# Shaping a helical minibinder against mouse profilin-2

A phenylalanine ends the chain of mouse profilin-2, placing an aromatic ring at the edge of a largely helical site. A 63-residue minibinder is modelled against this surface.

Target sequence: AGWQSYVDNLMCDGCCQEAAIVGYCDAKYVWAATAGGVFQSITPVEIDMIVGKDREGFFTNGLTLGAKKCSVIRDSLYVDGDCTMDIRTKSQGGEPTYNVAVGRAGRVLVFVMGKEGVHGGGLNKKAYSMAKYLRDSGF

Starting binder: QSESKKEEKLKKLLAPFQKMFLAFLEEMKKQGGEGISREQIIKRIQAFFEFFQDQIEDILKNQ

Here is the predicted structure of the unmutated complex.
């Protein structure tokens, strides 16, 4: 599918365990995602938490992505020239934590989750670059 | 060994790039271009190739 190729591009260097393209305007749902991960199950309520006006509550309360509990590390989603957010999964049984980056384009969000040990900075750049391209392309 | 790794990363990029380009073309066709000028189409083509160029440069620089 067309949007799956964007997910494939995000995944191709082997650093990510999953990626997704998610609409946050009229088409508020997952457009494409890595099969078998948590991003494929992101809900409209979870999207609203990411793009919502309250930019403080999730630092205290966390948020979820596909029901996976996460902490917000840094929020620049509405900062011009950045438009990214850094998130980390919470461990719920001794499993590793994973870094997540979110990039905001005009109508879609780009999500990437790193494999164990992959740092957030590289993931942030990946989400940023794809989101910038999509925004420049009308998305 | 380093050259072989760069070549392999470039090869892994090519298949998604080809599919992304076909998806881009299909999207432009699907909408029929209502409200989209020839200039906007050219800018979107430029943005697509700039994005791909950045990915190639990252591979060649050895993050």
């Amino acid at each position: 599918a067309g949007w799956q190729s964007y997910v494939d591009n995000l995944m191709c260097d082997g650093c990510c365990q999953e990626a997704a393209i998610v609409g946050y305007c009229d088409a508020k749902y997952v457009w494409a995602a890595t099969a078998g991960g948590v991003f494929q199950s992101i809900t409209p309520v979870e999207i609203d938490m990411i793009v919502g006006k309250d930019r403080e509550g999730f630092f205290t309360n966390g948020l979820t992505l596909g029901a996976k509990k996460c902490s917000v590390i840094r929020d620049s989603l509405y900062v011009d020239g950045d438009c990214t957010m850094d998130i980390r999964t919470k461990s719920q049984g001794g499993e590793p934590t994973y870094n997540v980056a979110v990039g905001r384009a005009g109508r879609v969000l780009v999500f990437v989750m790193g494999k164990e040990g992959v740092h957030g900075g590289g993931l942030n750049k990946k989400a940023y670059s794809m989101a910038k391209y999509l925004r420049d392309s009308g998305f | 060994q380093s050259e072989s790794k760069k070549e392999e990363k470039l090869k892994k990029l090519l298949a998604p790039f080809q599919k992304m380009f076909l998806a881009f073309l299909e999207e432009m066709k699907k909408q029929g271009g209502e409200g989209i000028s020839r200039e906007q189409i050219i800018k979107r083509i430029q943005a697509f190739f700039e994005f791909f160029q950045d990915q190639i440069e990252d591979i060649l620089k050895n993050q």

Every structure here is predicted, and every binding outcome is inferred from those predictions rather than measured. Each variant is made from, and compared with, the reference, meaning the best design so far. Residues belong to the binder unless marked as the target's.

## 1. K12W, P16S and Q55T

On helix 1, Lys12 grazes target Cys12 and Pro16 rests on target Asp8 and Asn9, while Gln55 on helix 2 hydrogen-bonds to that asparagine. Replacing all three is predicted to diminish binding. The variant has no reliable placement; threonine may be too short to keep the hydrogen bond, but the edits cannot be separated.

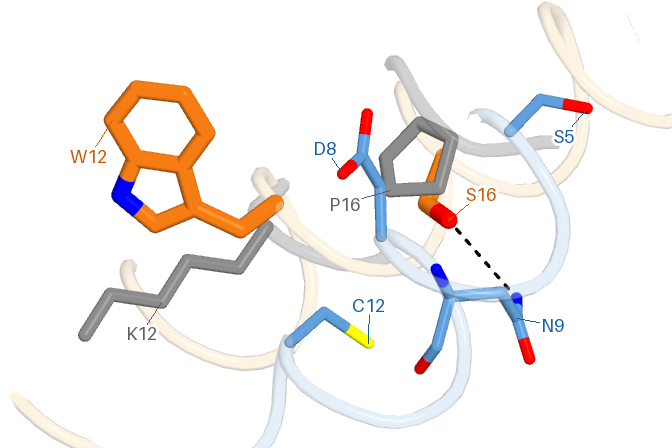
P16S and K12W near target Ser5, Asp8, Asn9 and Cys12, with old side chains gray, new ones orange and target residues blue. Each close-up shows one of several predicted models, with close polar atoms joined by dashes; the text follows the consensus of the predictions, so the two can differ.

## 2. K9M and F24L

Both edits fall on helix 1, where Lys9 has no lasting partner and Phe24 brushes target Tyr133. The pair diminishes predicted binding. No dependable complex emerges, which such marginal original contacts do not explain.

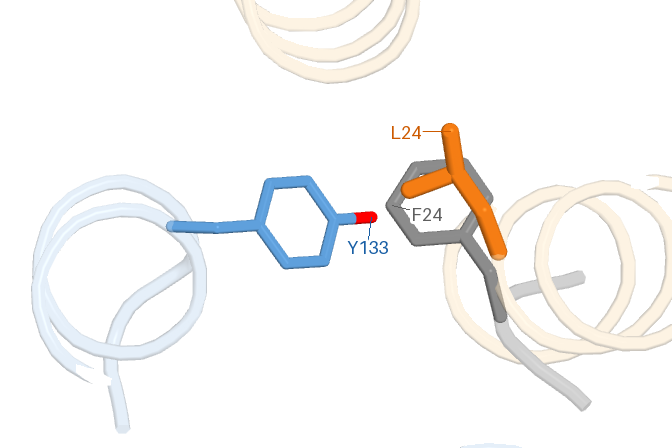
F24L beside target Tyr133.

## 3. K9M, A23H and E27H

Along helix 1, Lys9 is unengaged, Ala23 touches target Gly2, and Glu27 lies against target Phe139. These edits are predicted to boost binding, and the variant becomes the reference.

Met9 reaches target Asp13. His23 fits against target Gly2, Trp3, Tyr6 and Phe139 and hydrogen-bonds to the tyrosine. His27 retains target Phe139 and bonds to the backbone of target Ser137. A polar ring plausibly fills this aromatic corner better than alanine, although the credit belongs to the set.

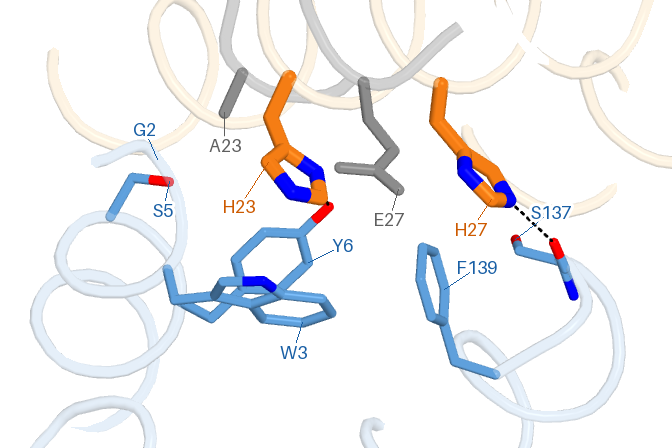
A23H and E27H with target Gly2, Trp3, Tyr6, Ser137 and Phe139.

## 4. P16A, K19E and E50K

Pro16 sits on target Asp8 and Asn9, Lys19 meets target Ser5, and Glu50 on helix 2 has no stable contact. The prediction is a boost to binding, so all three edits enter the reference.

Ala16 keeps proline's partners, Glu19 only skims target Ser5, and Lys50 stays free. Lys12 settles on target Cys12, while Phe51 leaves target Asn9 and Asp58 loses its salt bridge to target Lys125. The contacts hardly explain the gain; removing proline may regularize the helix.

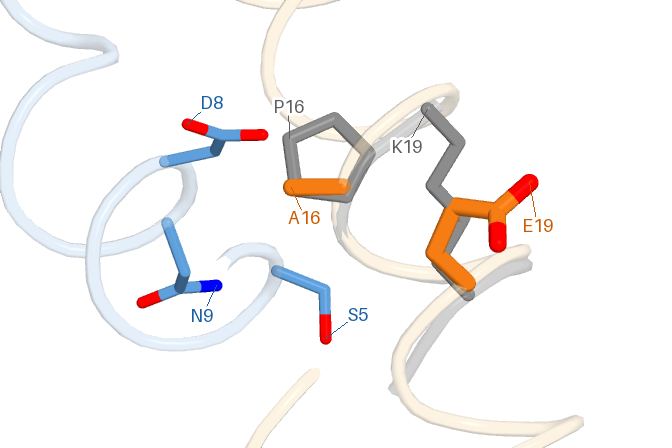
P16A and K19E near target Ser5, Asp8 and Asn9.

## 5. M20S and F48L

Met20 on helix 1 lies across target Ser5, Tyr6 and Asn9, and Phe48 on helix 2 leans on target Tyr133. Shrinking both is predicted to diminish binding sharply. The binder no longer docks convincingly, probably because both helices give up nonpolar packing.

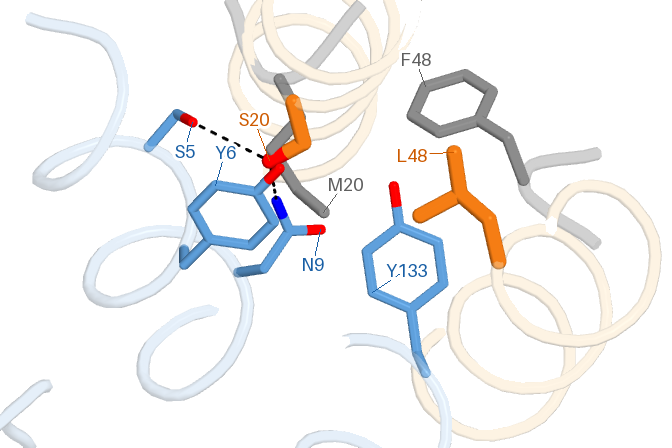
M20S and F48L with target Ser5, Tyr6, Asn9 and Tyr133.

## 6. A16S, E19K and Q31K

Ala16 contacts target Asp8 and Asn9, Glu19 skims target Ser5, and Gln31, late in helix 1, is unengaged. Predicted binding diminishes slightly. Yet Ser16 adds a hydrogen bond to target Asn9, Lys19 regains target Ser5, and the Asp58 salt bridge returns. Serine's lower helix propensity may offset these additions.

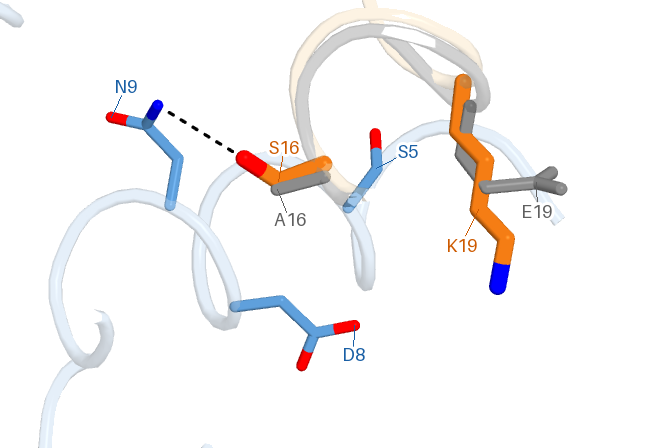
A16S and E19K beside target Ser5, Asp8 and Asn9.

## 7. M9H, A16T and H27L

Met9 touches target Asp13, Ala16 target Asp8 and Asn9, and His27 target Phe139. Modelled binding is essentially unchanged, and the reference stands. His9 adds target Cys12, Leu27 adds target Trp3, and Thr16 hydrogen-bonds to target Asn9. However, Gln55 loses its bond to that asparagine and His23 leaves target Phe139, so gains and losses may cancel.

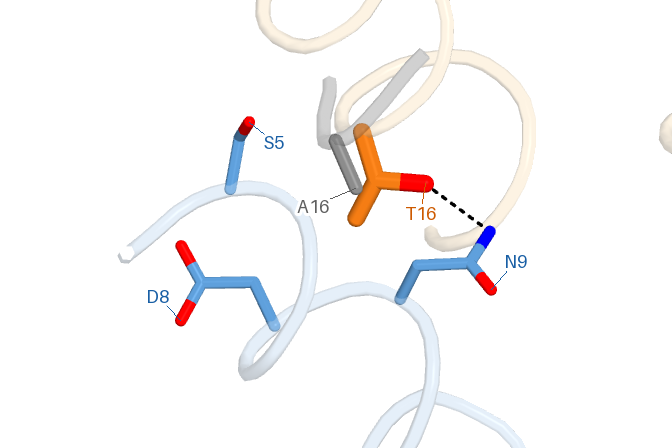
A16T near target Ser5, Asp8 and Asn9.

## 8. M9K, H27I and F51L

Met9 and His27 rest on target Asp13 and Phe139 respectively, while Phe51 on helix 2 spans target Ser129, Met130 and Tyr133. This combination greatly diminishes predicted binding.

Each replacement keeps those partners, and Lys9 bonds to the backbone of target Asp13, though His23 loses target Phe139. The contacts change too little to explain the drop. Leucine may cover the methionine and tyrosine less fully than a broad aromatic ring does.

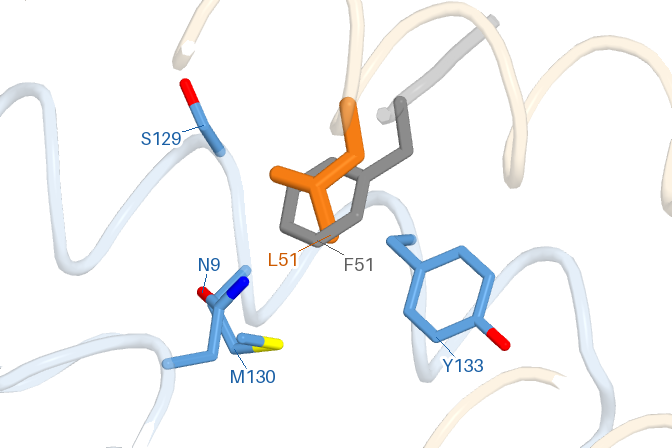
F51L with target Asn9, Ser129, Met130 and Tyr133.

## 9. E19Y, M20Y and R44A

Glu19 grazes target Ser5, Met20 covers target Ser5, Tyr6 and Asn9, and Arg44 on helix 2 meets target Ser137. Binding is predicted to diminish severely. No trustworthy arrangement remains. A rigid tyrosine may not fit where flexible methionine does, though the other edits could also contribute.

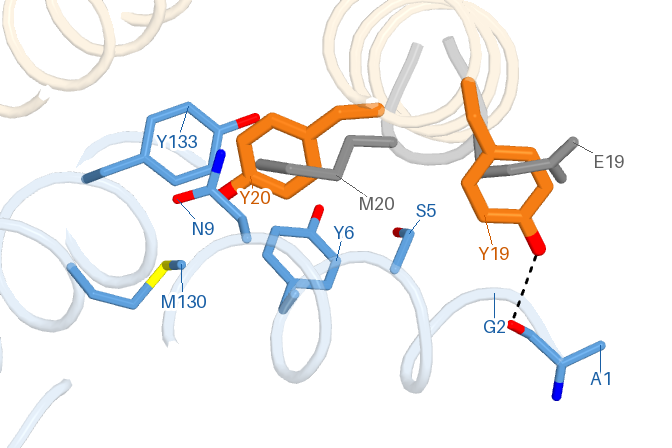
M20Y and E19Y among target Gly2, Ser5, Tyr6, Asn9, Met130 and Tyr133.

## 10. M9K, L13M and A47Y

On helix 1, Met9 contacts target Asp13 and Leu13 target Cys12; on helix 2, Ala47 just reaches target Tyr133. The edits are expected to diminish binding substantially.

Lys9 bonds to the backbone of target Asp13, Met13 keeps target Cys12, and Tyr47 meets target Asp136. Target Lys125 regains Asp58 but also has the like-charged Lys61 nearby. Repulsion or added bulk may matter, as may M9K, which variant 8 shares.

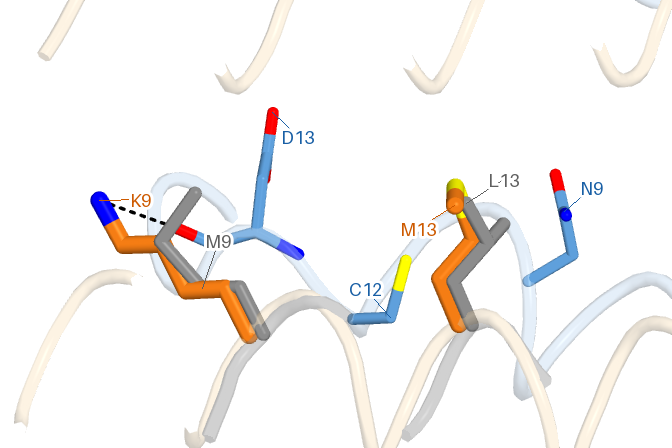
M9K and L13M near target Asn9, Cys12 and Asp13.

## 11. F24Y and A47Q

Phe24 and Ala47 both lightly touch target Tyr133. Making them more polar is predicted to diminish binding. Tyr24 holds no lasting contact, Gln47 only brushes target Tyr133 and Asp136, and Lys12 leaves target Cys12. The new polar groups may shed water without finding compensating partners.

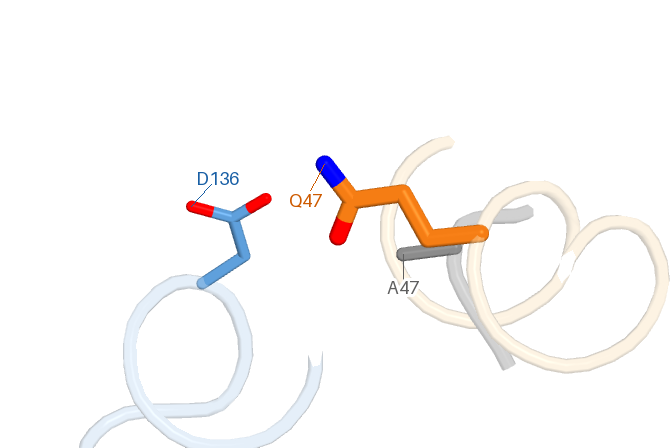
A47Q beside target Asp136.

## 12. M20Q, F48Y and F51M

Met20 lies on target Ser5, Tyr6 and Asn9, while Phe48 and Phe51 share target Tyr133, the latter also covering target Ser129 and Met130. Computed binding diminishes steeply. The binder cannot be placed with confidence, suggesting that this cluster depends on shape and nonpolar character as well as size.

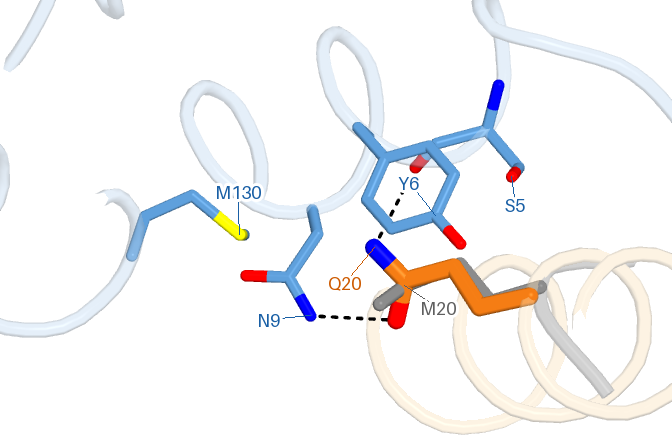
M20Q with target Ser5, Tyr6, Asn9 and Met130.

## 13. E19K, G32A and D54Q

Glu19 skims target Ser5, whereas Gly32 on helix 1 and Asp54 on helix 2 lack stable partners. Predicted binding holds level, and the edits are not kept. Lys19 settles on target Ser5, His23 bonds to target Trp3, and Gln31 bonds to the backbone of target Ser137. Repulsion between Lys61 and target Lys125 may counter these gains.

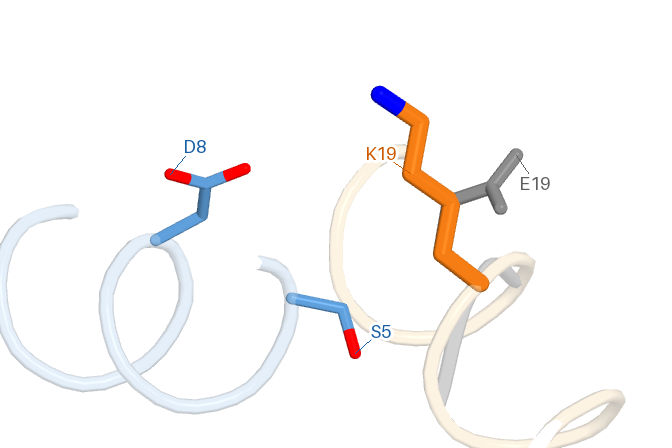
E19K near target Ser5 and Asp8.

## 14. E19K and F24L

Glu19 and Phe24 make only glancing contact, with target Ser5 and Tyr133 respectively. Together the edits are predicted to boost binding, giving a new reference.

Lys19 rests on target Ser5, and Leu24 brushes target Tyr6, Tyr133 and Ser137. Since variants 6 and 13 included E19K without a gain, a better fit by leucine is plausible but unproven. F24L also appeared in the unfavorable variant 2, so its effect may depend on its surroundings.

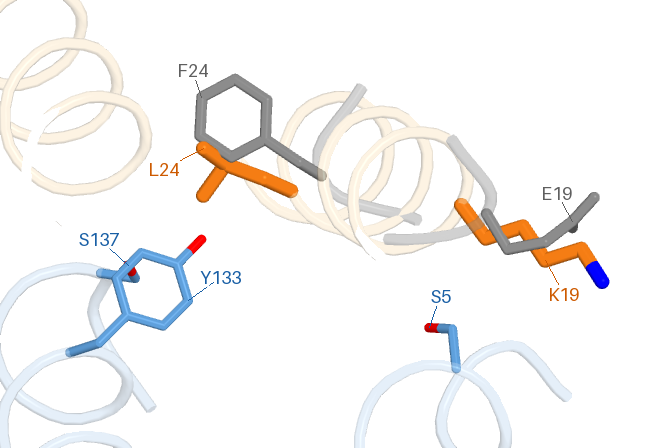
F24L and E19K with target Ser5, Tyr133 and Ser137.

## 15. S4E and A16S

Ser4, early in helix 1, is unengaged, and Ala16 sits on target Asp8 and Asn9. Little change in binding is predicted, so the reference remains. Ser16 bonds to target Asn9 and Met20 reaches target Met130, but Arg44 loses its hydrogen bond to the backbone of target Ser137, perhaps an even exchange.

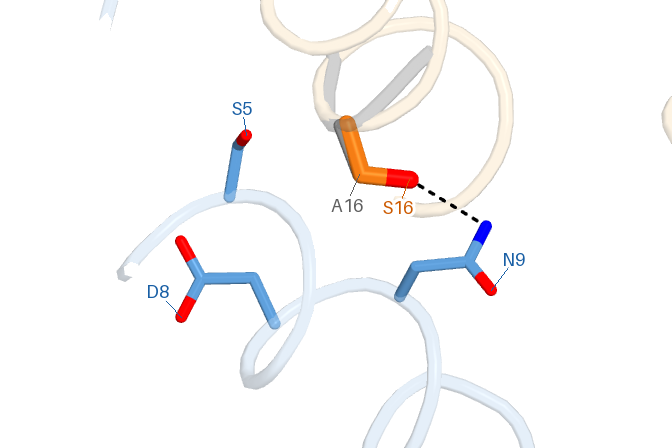
A16S beside target Ser5, Asp8 and Asn9.

## 16. M9Y, F17Y and K19L

Along helix 1, Met9 contacts target Asp13, Phe17 grazes target Asn9, and Lys19 meets target Ser5. These replacements diminish modelled binding. All keep their partners, and Tyr9 adds target Cys12. However, His23 trades target Gly2 for target Ala1 and Arg44 loses its backbone bond, possibly reflecting a less favorable seating.

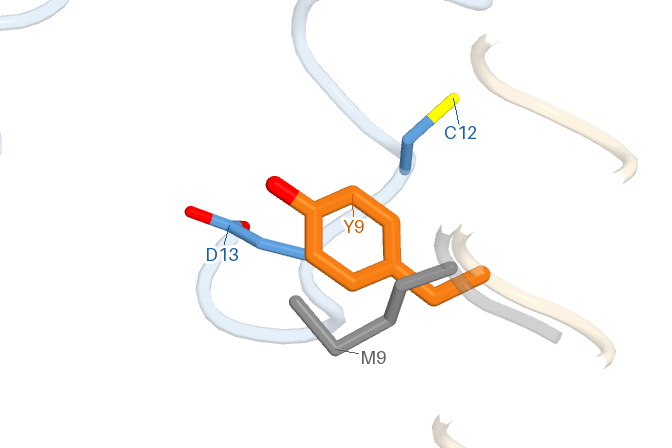
M9Y near target Cys12 and Asp13.

## 17. H27F, M28L and Q40E

His27 lies against target Phe139; neighboring Met28 and, on helix 2, Gln40 have no persistent contacts. Expected binding stays about the same, and the reference is retained. Phe27 covers target Gly138 and Phe139 while the other two remain free, suggesting that this edge accepts either ring.

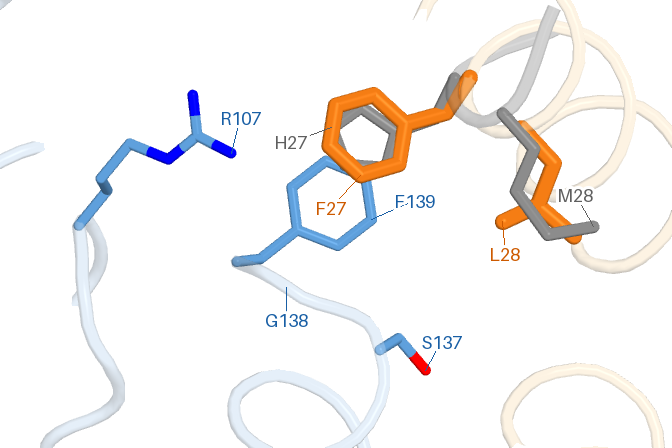
H27F and M28L with target Arg107, Ser137, Gly138 and Phe139.

## What the predictions favor

The best design is variant 14, which carries K9M, P16A, A23H, F24L, E27H and E50K, with position 19 restored to lysine. Together these edits are predicted to boost binding greatly over the start.

Final binder: QSESKKEEMLKKLLAAFQKMFLHLLEHMKKQGGEGISREQIIKRIQAFFKFFQDQIEDILKNQ

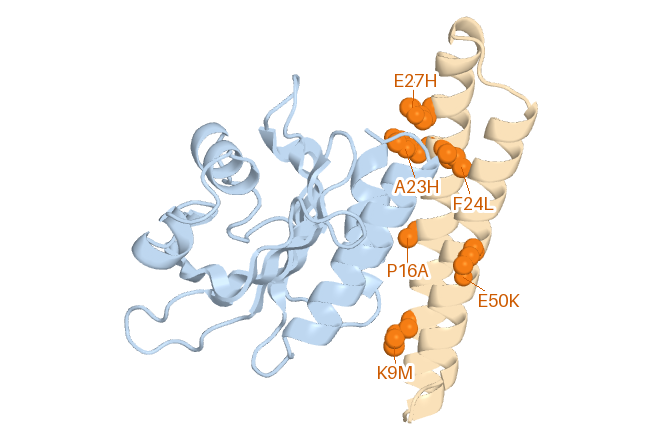
The final complex, with the target pale blue, the binder pale orange and side chains that differ from the start as orange spheres.

The predictions favor a nonpolar center: flexible Met20 across target Ser5, Tyr6 and Asn9, and aromatic Phe48 and Phe51 around target Tyr133. Every variant that alters this trio fares far worse, although none tests a single edit. Beside it, they favor His23, a hydrogen-bonding ring among target Trp3, Tyr6 and Phe139, along with leucine at 24 and a small, helix-forming alanine at 16.

Around that center, the preferred design places Met9 and Leu13 on target Asp13 and Cys12, and Lys19 on target Ser5. Arg44 hydrogen-bonds to the backbone of target Ser137, and Gln55 to target Asn9. Position 27 appears to accept histidine, leucine or phenylalanine against target Phe139.

The predictions argue against smaller or more polar side chains in the center and, more tentatively, against proline at 16, lysine at 9 and bulk at 47. Extra hydrogen bonds or salt bridges are a poor guide by themselves, since several variants gain them with no boost to predicted binding.